Side-chain replacements in a nanobody against a chagasin family inhibitor

A tryptophan on a short helical segment is the most distinctive residue of this site on the target, a chagasin family (I42) peptidase inhibitor from Caballeronia. All structures and effects described here came from computation, and none from experiment.

Target sequence: MRSTFLLACVPLALLACSTQSNPTMNAIRTITEADRGAVVEMRTGERLAVCLNENPSTGFRWALDGEARLFDIEDNRYTAASANLGSGGQTCWFLRAKGVGQEAIAFKLWRHWEGDKSIAKRFEFTASVAPSN

Starting nanobody, numbered sequentially like the target: QVQLVESGGGSVQAGGSLRLSCAASGVTDRIEGMGWFRQAPGKQREFVAAIIALGGSTYYADSVKGRFTITRDNAKNTMYLQMDSLKPEDTAVYYCNAYVQLPNGRFRNYWGQGTQVTVSS

The tryptophan, target Trp113, was contacted by binder Phe37 and Phe47 of the framework and Ala50, Ile52 and Tyr59 of CDR2. CDR1 reached target Arg61 and Asn76, while CDR3 lay against target Ala63, Asn76, Trp93 and His112. Each variant was built from and compared with the best design so far, called the parent.

(1) The first variant had glutamine in place of Glu32 (CDR1), aspartate in place of Leu54 (CDR2) and arginine in place of Tyr99 (CDR3). Predicted affinity fell sharply, and no reliable complex was obtained. In the parent, these residues had respectively formed a salt bridge with target Arg61, packed on target Pro56 and Tyr78, and rested against target His112. Losing the charge pair or putting charges at the packing sites could each have been responsible.

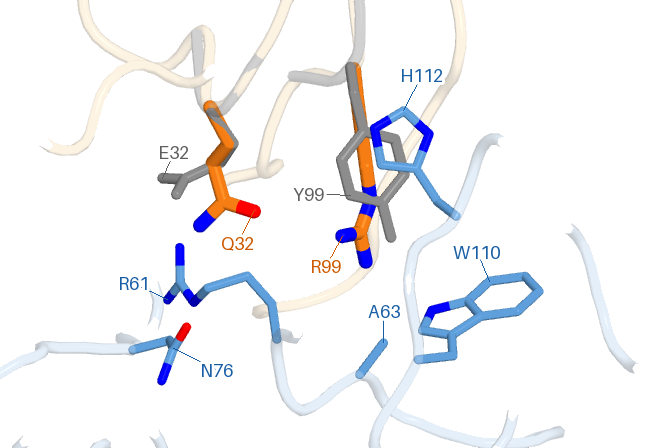
Arg99 and Gln32 laid onto the parent's pose near target Arg61, Trp110 and His112, with old side chains gray, new ones orange and target residues blue. Only one of the repeated predictions is pictured each time, with dashes for its possible hydrogen bonds; the text counts only contacts that most of the models share.

(2) Leucine in place of Gly105 in CDR3 left predicted affinity about the same. Glycine had only grazed target Ile73 and Trp93, whereas leucine lay along the strand formed by target Ile73, Glu74 and Asp75. There was evidently room for a side chain, but the added contact brought no clear benefit, and the parent was kept.

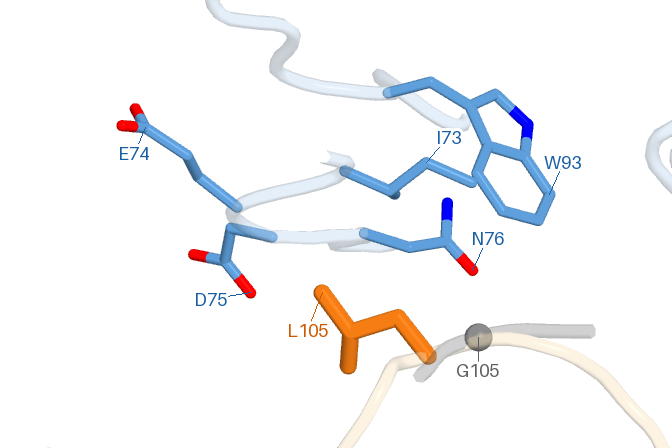
Leucine in place of Gly105, beside target Ile73, Glu74 and Asp75.

(3) With histidine in place of Tyr99 in CDR3, predicted affinity was lower. Histidine still packed on target His112 and also formed a hydrogen bond to it. The larger tyrosine ring may have filled the space better, outweighing the new bond.

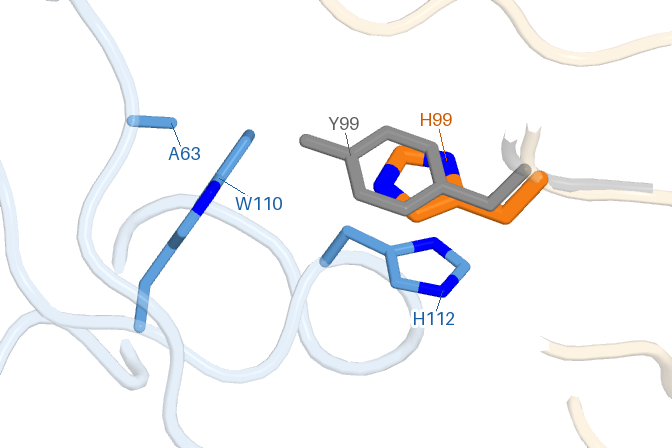
Histidine in place of Tyr99, near target Trp110 and His112.

(4) Tryptophan in place of Phe107 in CDR3 gave a predicted loss. Phenylalanine had packed on target Ala63 and Trp93, but tryptophan made only glancing contact there, and binder Arg30 lost its hydrogen bond to the backbone of target Asn76. The larger ring probably could not seat itself on this patch.

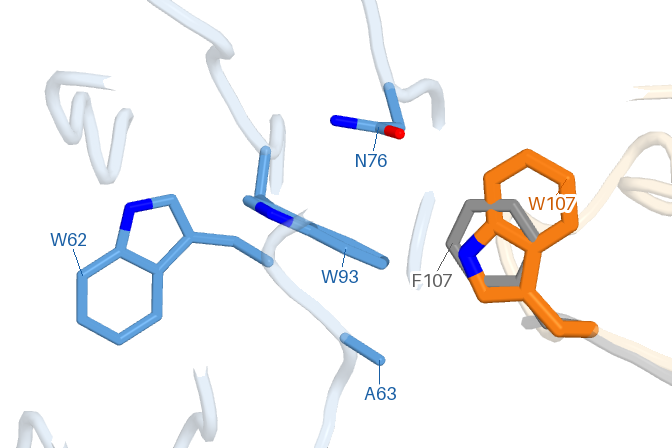
Tryptophan in place of Phe107, near target Ala63, Asn76 and Trp93.

(5) Phenylalanine in place of Ile52 (CDR2), together with valine in place of Gly105 (CDR3), was predicted to diminish binding greatly. The complex could not be modelled with confidence. Ile52 had fitted against target Gly59 and Trp113, where a rigid ring might cause crowding. Although position 105 had tolerated leucine, valine branches closer to the backbone and could also have contributed.

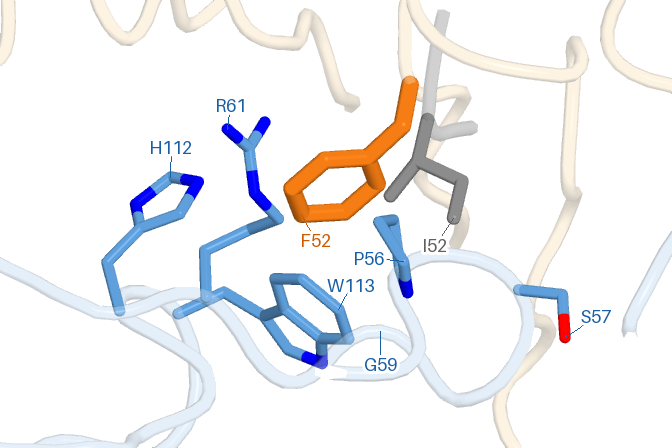
Phenylalanine in place of Ile52, near target Gly59 and Trp113.

(6) Arginine in place of both Gly55 (CDR2) and Asn104 (CDR3), with tyrosine in place of Arg106 (CDR3), produced a much poorer predicted binder with no dependable pose. The original residues had only brushed the target: Gly55 at Leu85, Asn104 at Ile73, and Arg106 around Leu64 and the adjoining loop. Such light contacts did not explain the size of the loss.

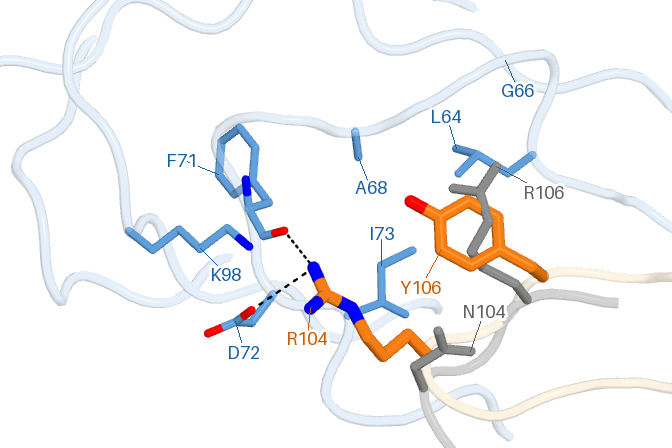
Tyrosine in place of Arg106 and arginine in place of Asn104, near target Leu64, Gly66, Ala68 and Ile73.

(7) Serine in place of Gly33 in CDR1 was predicted to boost binding. Glycine had made no steady contact, whereas serine formed a hydrogen bond to target His112. Binder Glu32 and Phe107 also gained packing on target Arg61, although binder Arg30 lost its bond to target Asn76. A small hydroxyl side chain apparently reached the histidine without crowding it, and this variant became the parent.

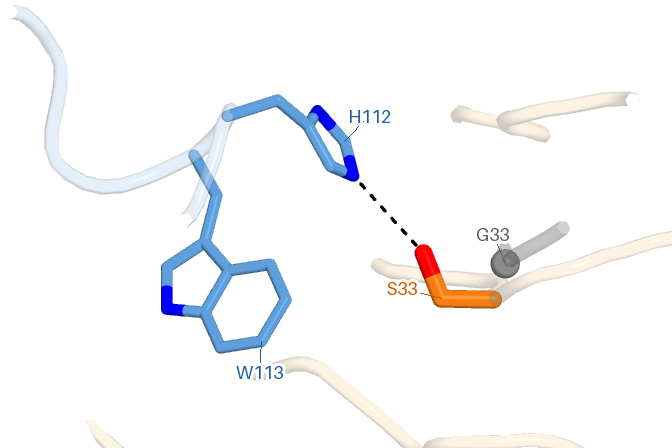
Serine in place of Gly33, beside target His112 and Trp113.

(8) Predicted affinity fell with threonine in place of Ile52 and asparagine in place of Ser57, both in CDR2. Threonine retained contact with target Trp113 but not with target Gly59, and binder Glu32 no longer packed on target Arg61. Asparagine, like the serine before it, only skimmed target Ser57. Reduced hydrophobic bulk at position 52 was a plausible cause, though it was not tested alone.

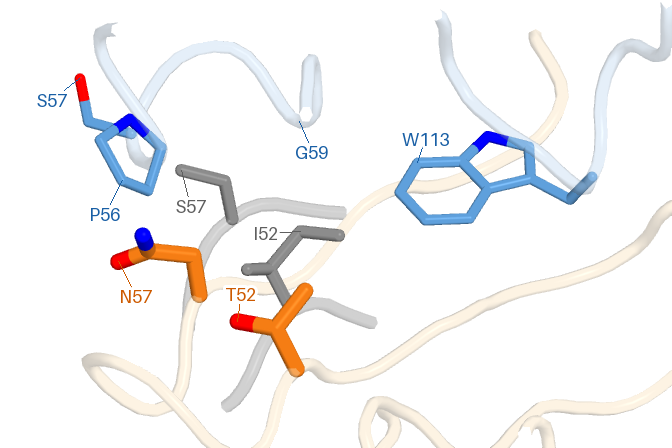
Threonine in place of Ile52 and asparagine in place of Ser57, near target Ser57, Gly59 and Trp113.

(9) Threonine in place of Ser33 (CDR1), with leucine in place of both Tyr59 (CDR2) and Asn109 (CDR3), gave a large predicted loss. The hydrogen bonds from positions 33 and 109 to target His112 disappeared. Tyr59 had bonded to the backbone of target Thr58 and packed on target Thr58, Arg111 and Trp113, but the shorter, nonpolar leucine reached only Trp113. Binder Ala50 and Ile52 also lost their packing on that tryptophan, suggesting that the center of the interface had loosened.

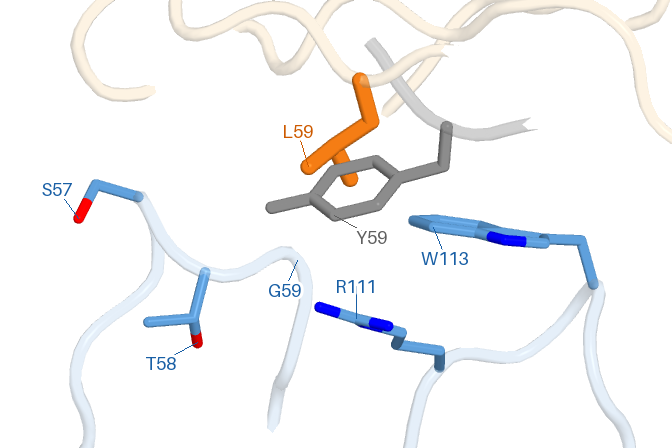
Leucine in place of Tyr59, near target Thr58, Arg111 and Trp113.

(10) This variant combined valine in place of Gly55 (CDR2) with glutamine in place of Leu102 and phenylalanine in place of Gly105 (both CDR3). Predicted affinity rose, and all three were carried forward. Where the glycines had made little contact, valine packed on target Pro56 and Ser57, and phenylalanine covered target Ile73 through Asp75. Position 102 made no steady contact before or after, while binder Tyr59 gained a hydrogen bond to the backbone of target Gly59. The added packing may have helped, but leucine had covered the same strand without benefit, so no single replacement could be credited.

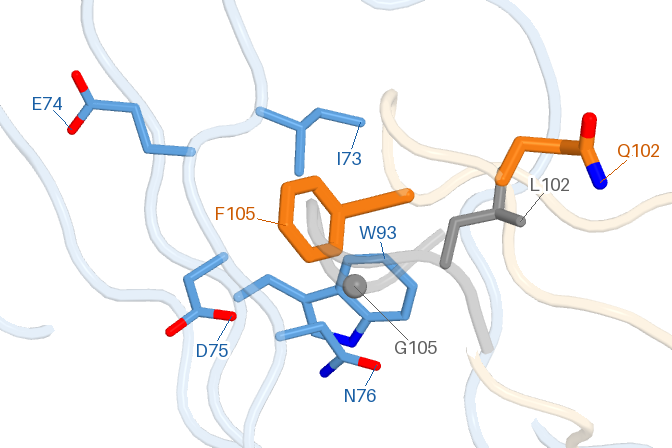
Phenylalanine in place of Gly105 and glutamine in place of Leu102, with target Ile73, Glu74, Asp75 and Trp93.

(11) With glycine in place of Ser33, Val55 and Phe105, one in each CDR, predicted affinity was far lower. The hydrogen bond to target His112 vanished, as did the packing these positions had made on target Pro56, Ser57 and the Ile73 strand. Only Gln102 now distinguished the binder from the starting design, so the earlier predicted gains appeared to depend on the three removed side chains as a group.

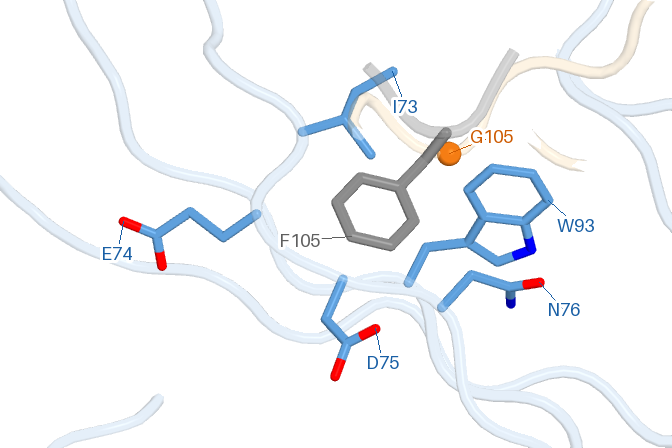
Glycine in place of Phe105, near target Ile73, Asp75 and Trp93.

(12) Tyrosine in place of Arg30 (CDR1) and isoleucine in place of Arg106 (CDR3) made a poorer predicted binder. In the parent, Arg30 formed a salt bridge with target Asp75 and bonded to the backbone of target Asn76, whereas tyrosine made no lasting contact. Arg106 had packed on target Leu64 and bonded to the backbone of target Gly66, while isoleucine merely grazed the surface. Arginine's reach and hydrogen-bond donors probably suited these acidic and backbone groups.

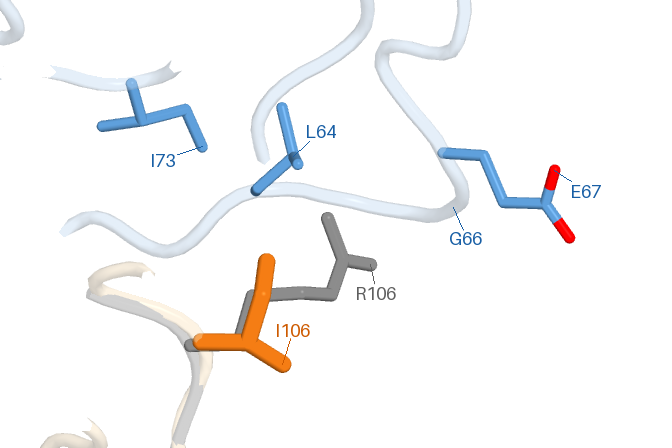
Isoleucine in place of Arg106, near target Leu64, Gly66 and Ile73.

(13) Threonine in place of Asn104 in CDR3 had no appreciable effect on predicted affinity. Both small polar residues made only marginal contact with target Ile73, consistent with a position at the edge of the site. The parent was retained.

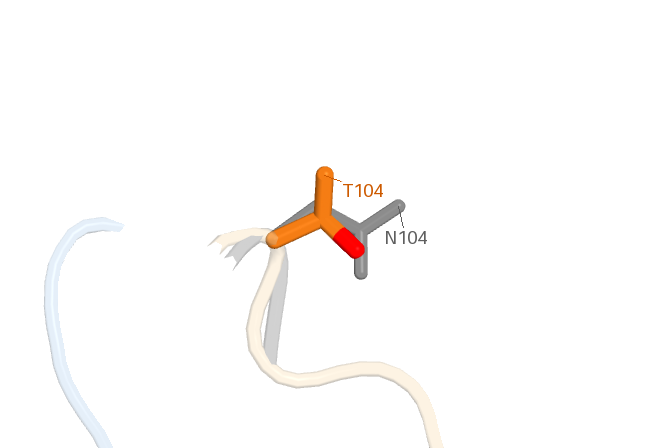
Threonine in place of Asn104, with no target residue close enough to be drawn.

(14) Aspartate in place of Ser33 (CDR1) and valine in place of Leu54 (CDR2) lowered predicted affinity. Aspartate kept the hydrogen bond to target His112 and added packing on His112 and Trp113. The shorter valine held target Pro56 but lost target Tyr78, and neighboring binder Val55 lost its packing on target Ser57. Either the reduced packing or the cost of burying a charge could account for the result.

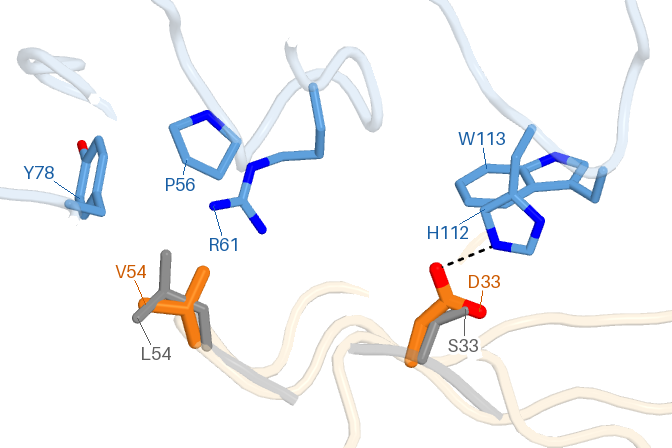
Valine in place of Leu54 and aspartate in place of Ser33, with target Pro56, Tyr78, His112 and Trp113.

(15) The next variant carried lysine in place of Val55 (CDR2), tyrosine in place of Phe105 and leucine in place of Asn109 (both CDR3). Predicted affinity fell steeply. Lysine gave up valine's packing on target Pro56 and Ser57, and binder Tyr59 lost its hydrogen bond to target Thr58. Tyrosine covered the same target strand as phenylalanine, and position 109 remained in slight contact with target His112. The long, charged lysine was thus a likely contributor, although Leu109 had also been present in the large predicted loss of variant 9.

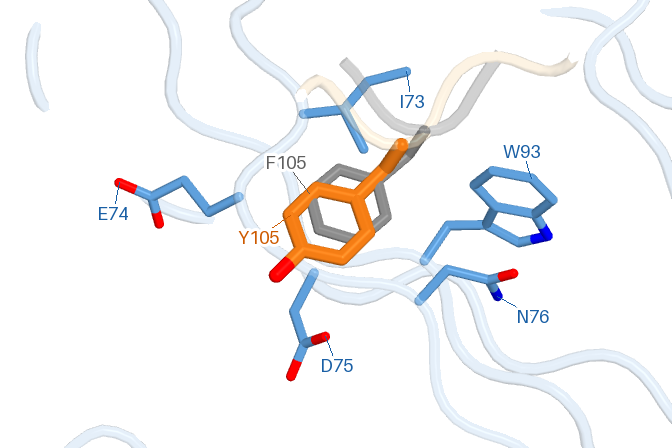
Tyrosine in place of Phe105, alongside target Ile73, Glu74 and Asp75.

(16) Asparagine in place of Ala50 (CDR2), with tyrosine in place of Phe105 (CDR3), left predicted affinity essentially unchanged. Asparagine packed on target Trp113 as alanine had. Tyrosine preserved the contact along the Ile73 strand and added a hydrogen bond to the backbone of target Glu74. Unless their effects offset each other, both were tolerated, but neither was carried forward.

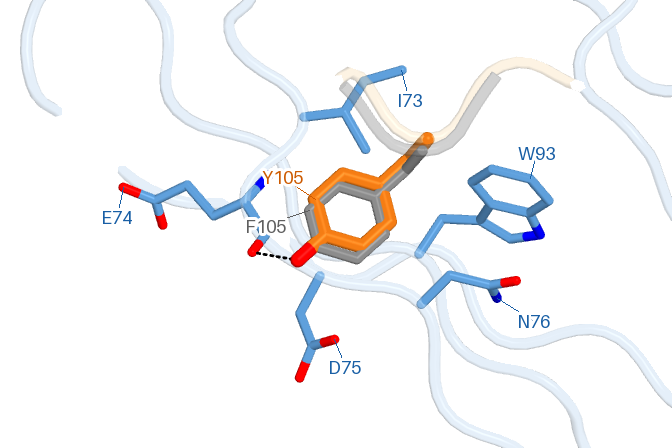
Tyrosine in place of Phe105, with target Ile73, Glu74, Asp75 and Asn76.

(17) Glycine in place of Asp29 (CDR1) and valine in place of Ala53 (CDR2) gave a predicted gain, and both were kept. Neither position made steady contact with the target before or after, so their contacts did not explain the result. Binder Arg106 gained a hydrogen bond to the backbone of target Glu67 and packing on target Ile73. An indirect effect on loop shape was possible, but the same Arg106 contacts had appeared in variant 15 alongside a predicted loss.

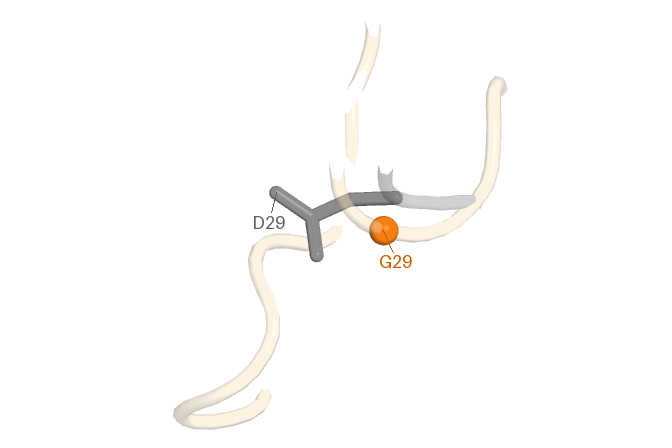
Glycine in place of Asp29, with no target residue near enough to be shown.

Variant 17 was the best design overall, with a confidently modelled interface and far higher predicted affinity than the start. It had acquired Gly29, Ser33, Val53, Val55, Gln102 and Phe105.

Final nanobody sequence: QVQLVESGGGSVQAGGSLRLSCAASGVTGRIESMGWFRQAPGKQREFVAAIIVLVGSTYYADSVKGRFTITRDNAKNTMYLQMDSLKPEDTAVYYCNAYVQQPNFRFRNYWGQGTQVTVSS

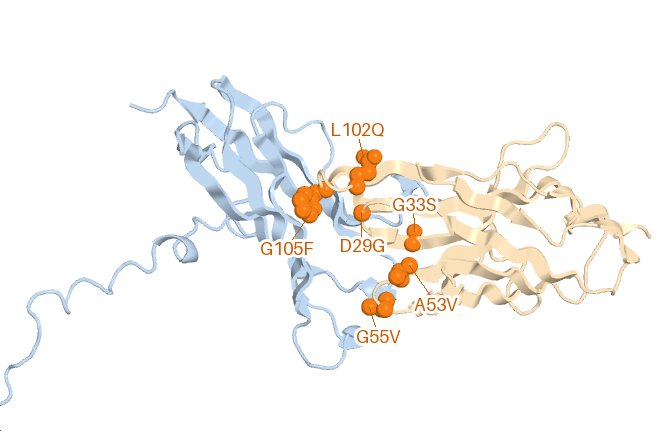
The final complex, with the target pale blue, the binder pale orange and side chains that differ from the start as orange spheres.

The predictions favor a binder that surrounds target Trp113 with Phe37, Phe47, a small residue at 50, Ile52 and Tyr59, the last also bonding to the target backbone at Ser57 and Gly59. Target His112 is best met by a small hydroxyl at binder position 33, the only gain traced to a single replacement, and by tyrosine at 99. Around this center, the favored design sets binder Leu54 and Val55 against target Pro56, Phe107 against target Trp93, and an aromatic ring at 105 along the target's Ile73 strand. It also keeps binder Glu32 paired with target Arg61, and arginines at 30 and 106 within reach of the target backbone.

The predictions argue against histidine at binder position 99 and tryptophan at 107. Less certainly, since these replacements came in combinations, they disfavor a ring or a small polar residue at 52, charges at 33, 54, 55 or 99, and leucine at 59 or 109.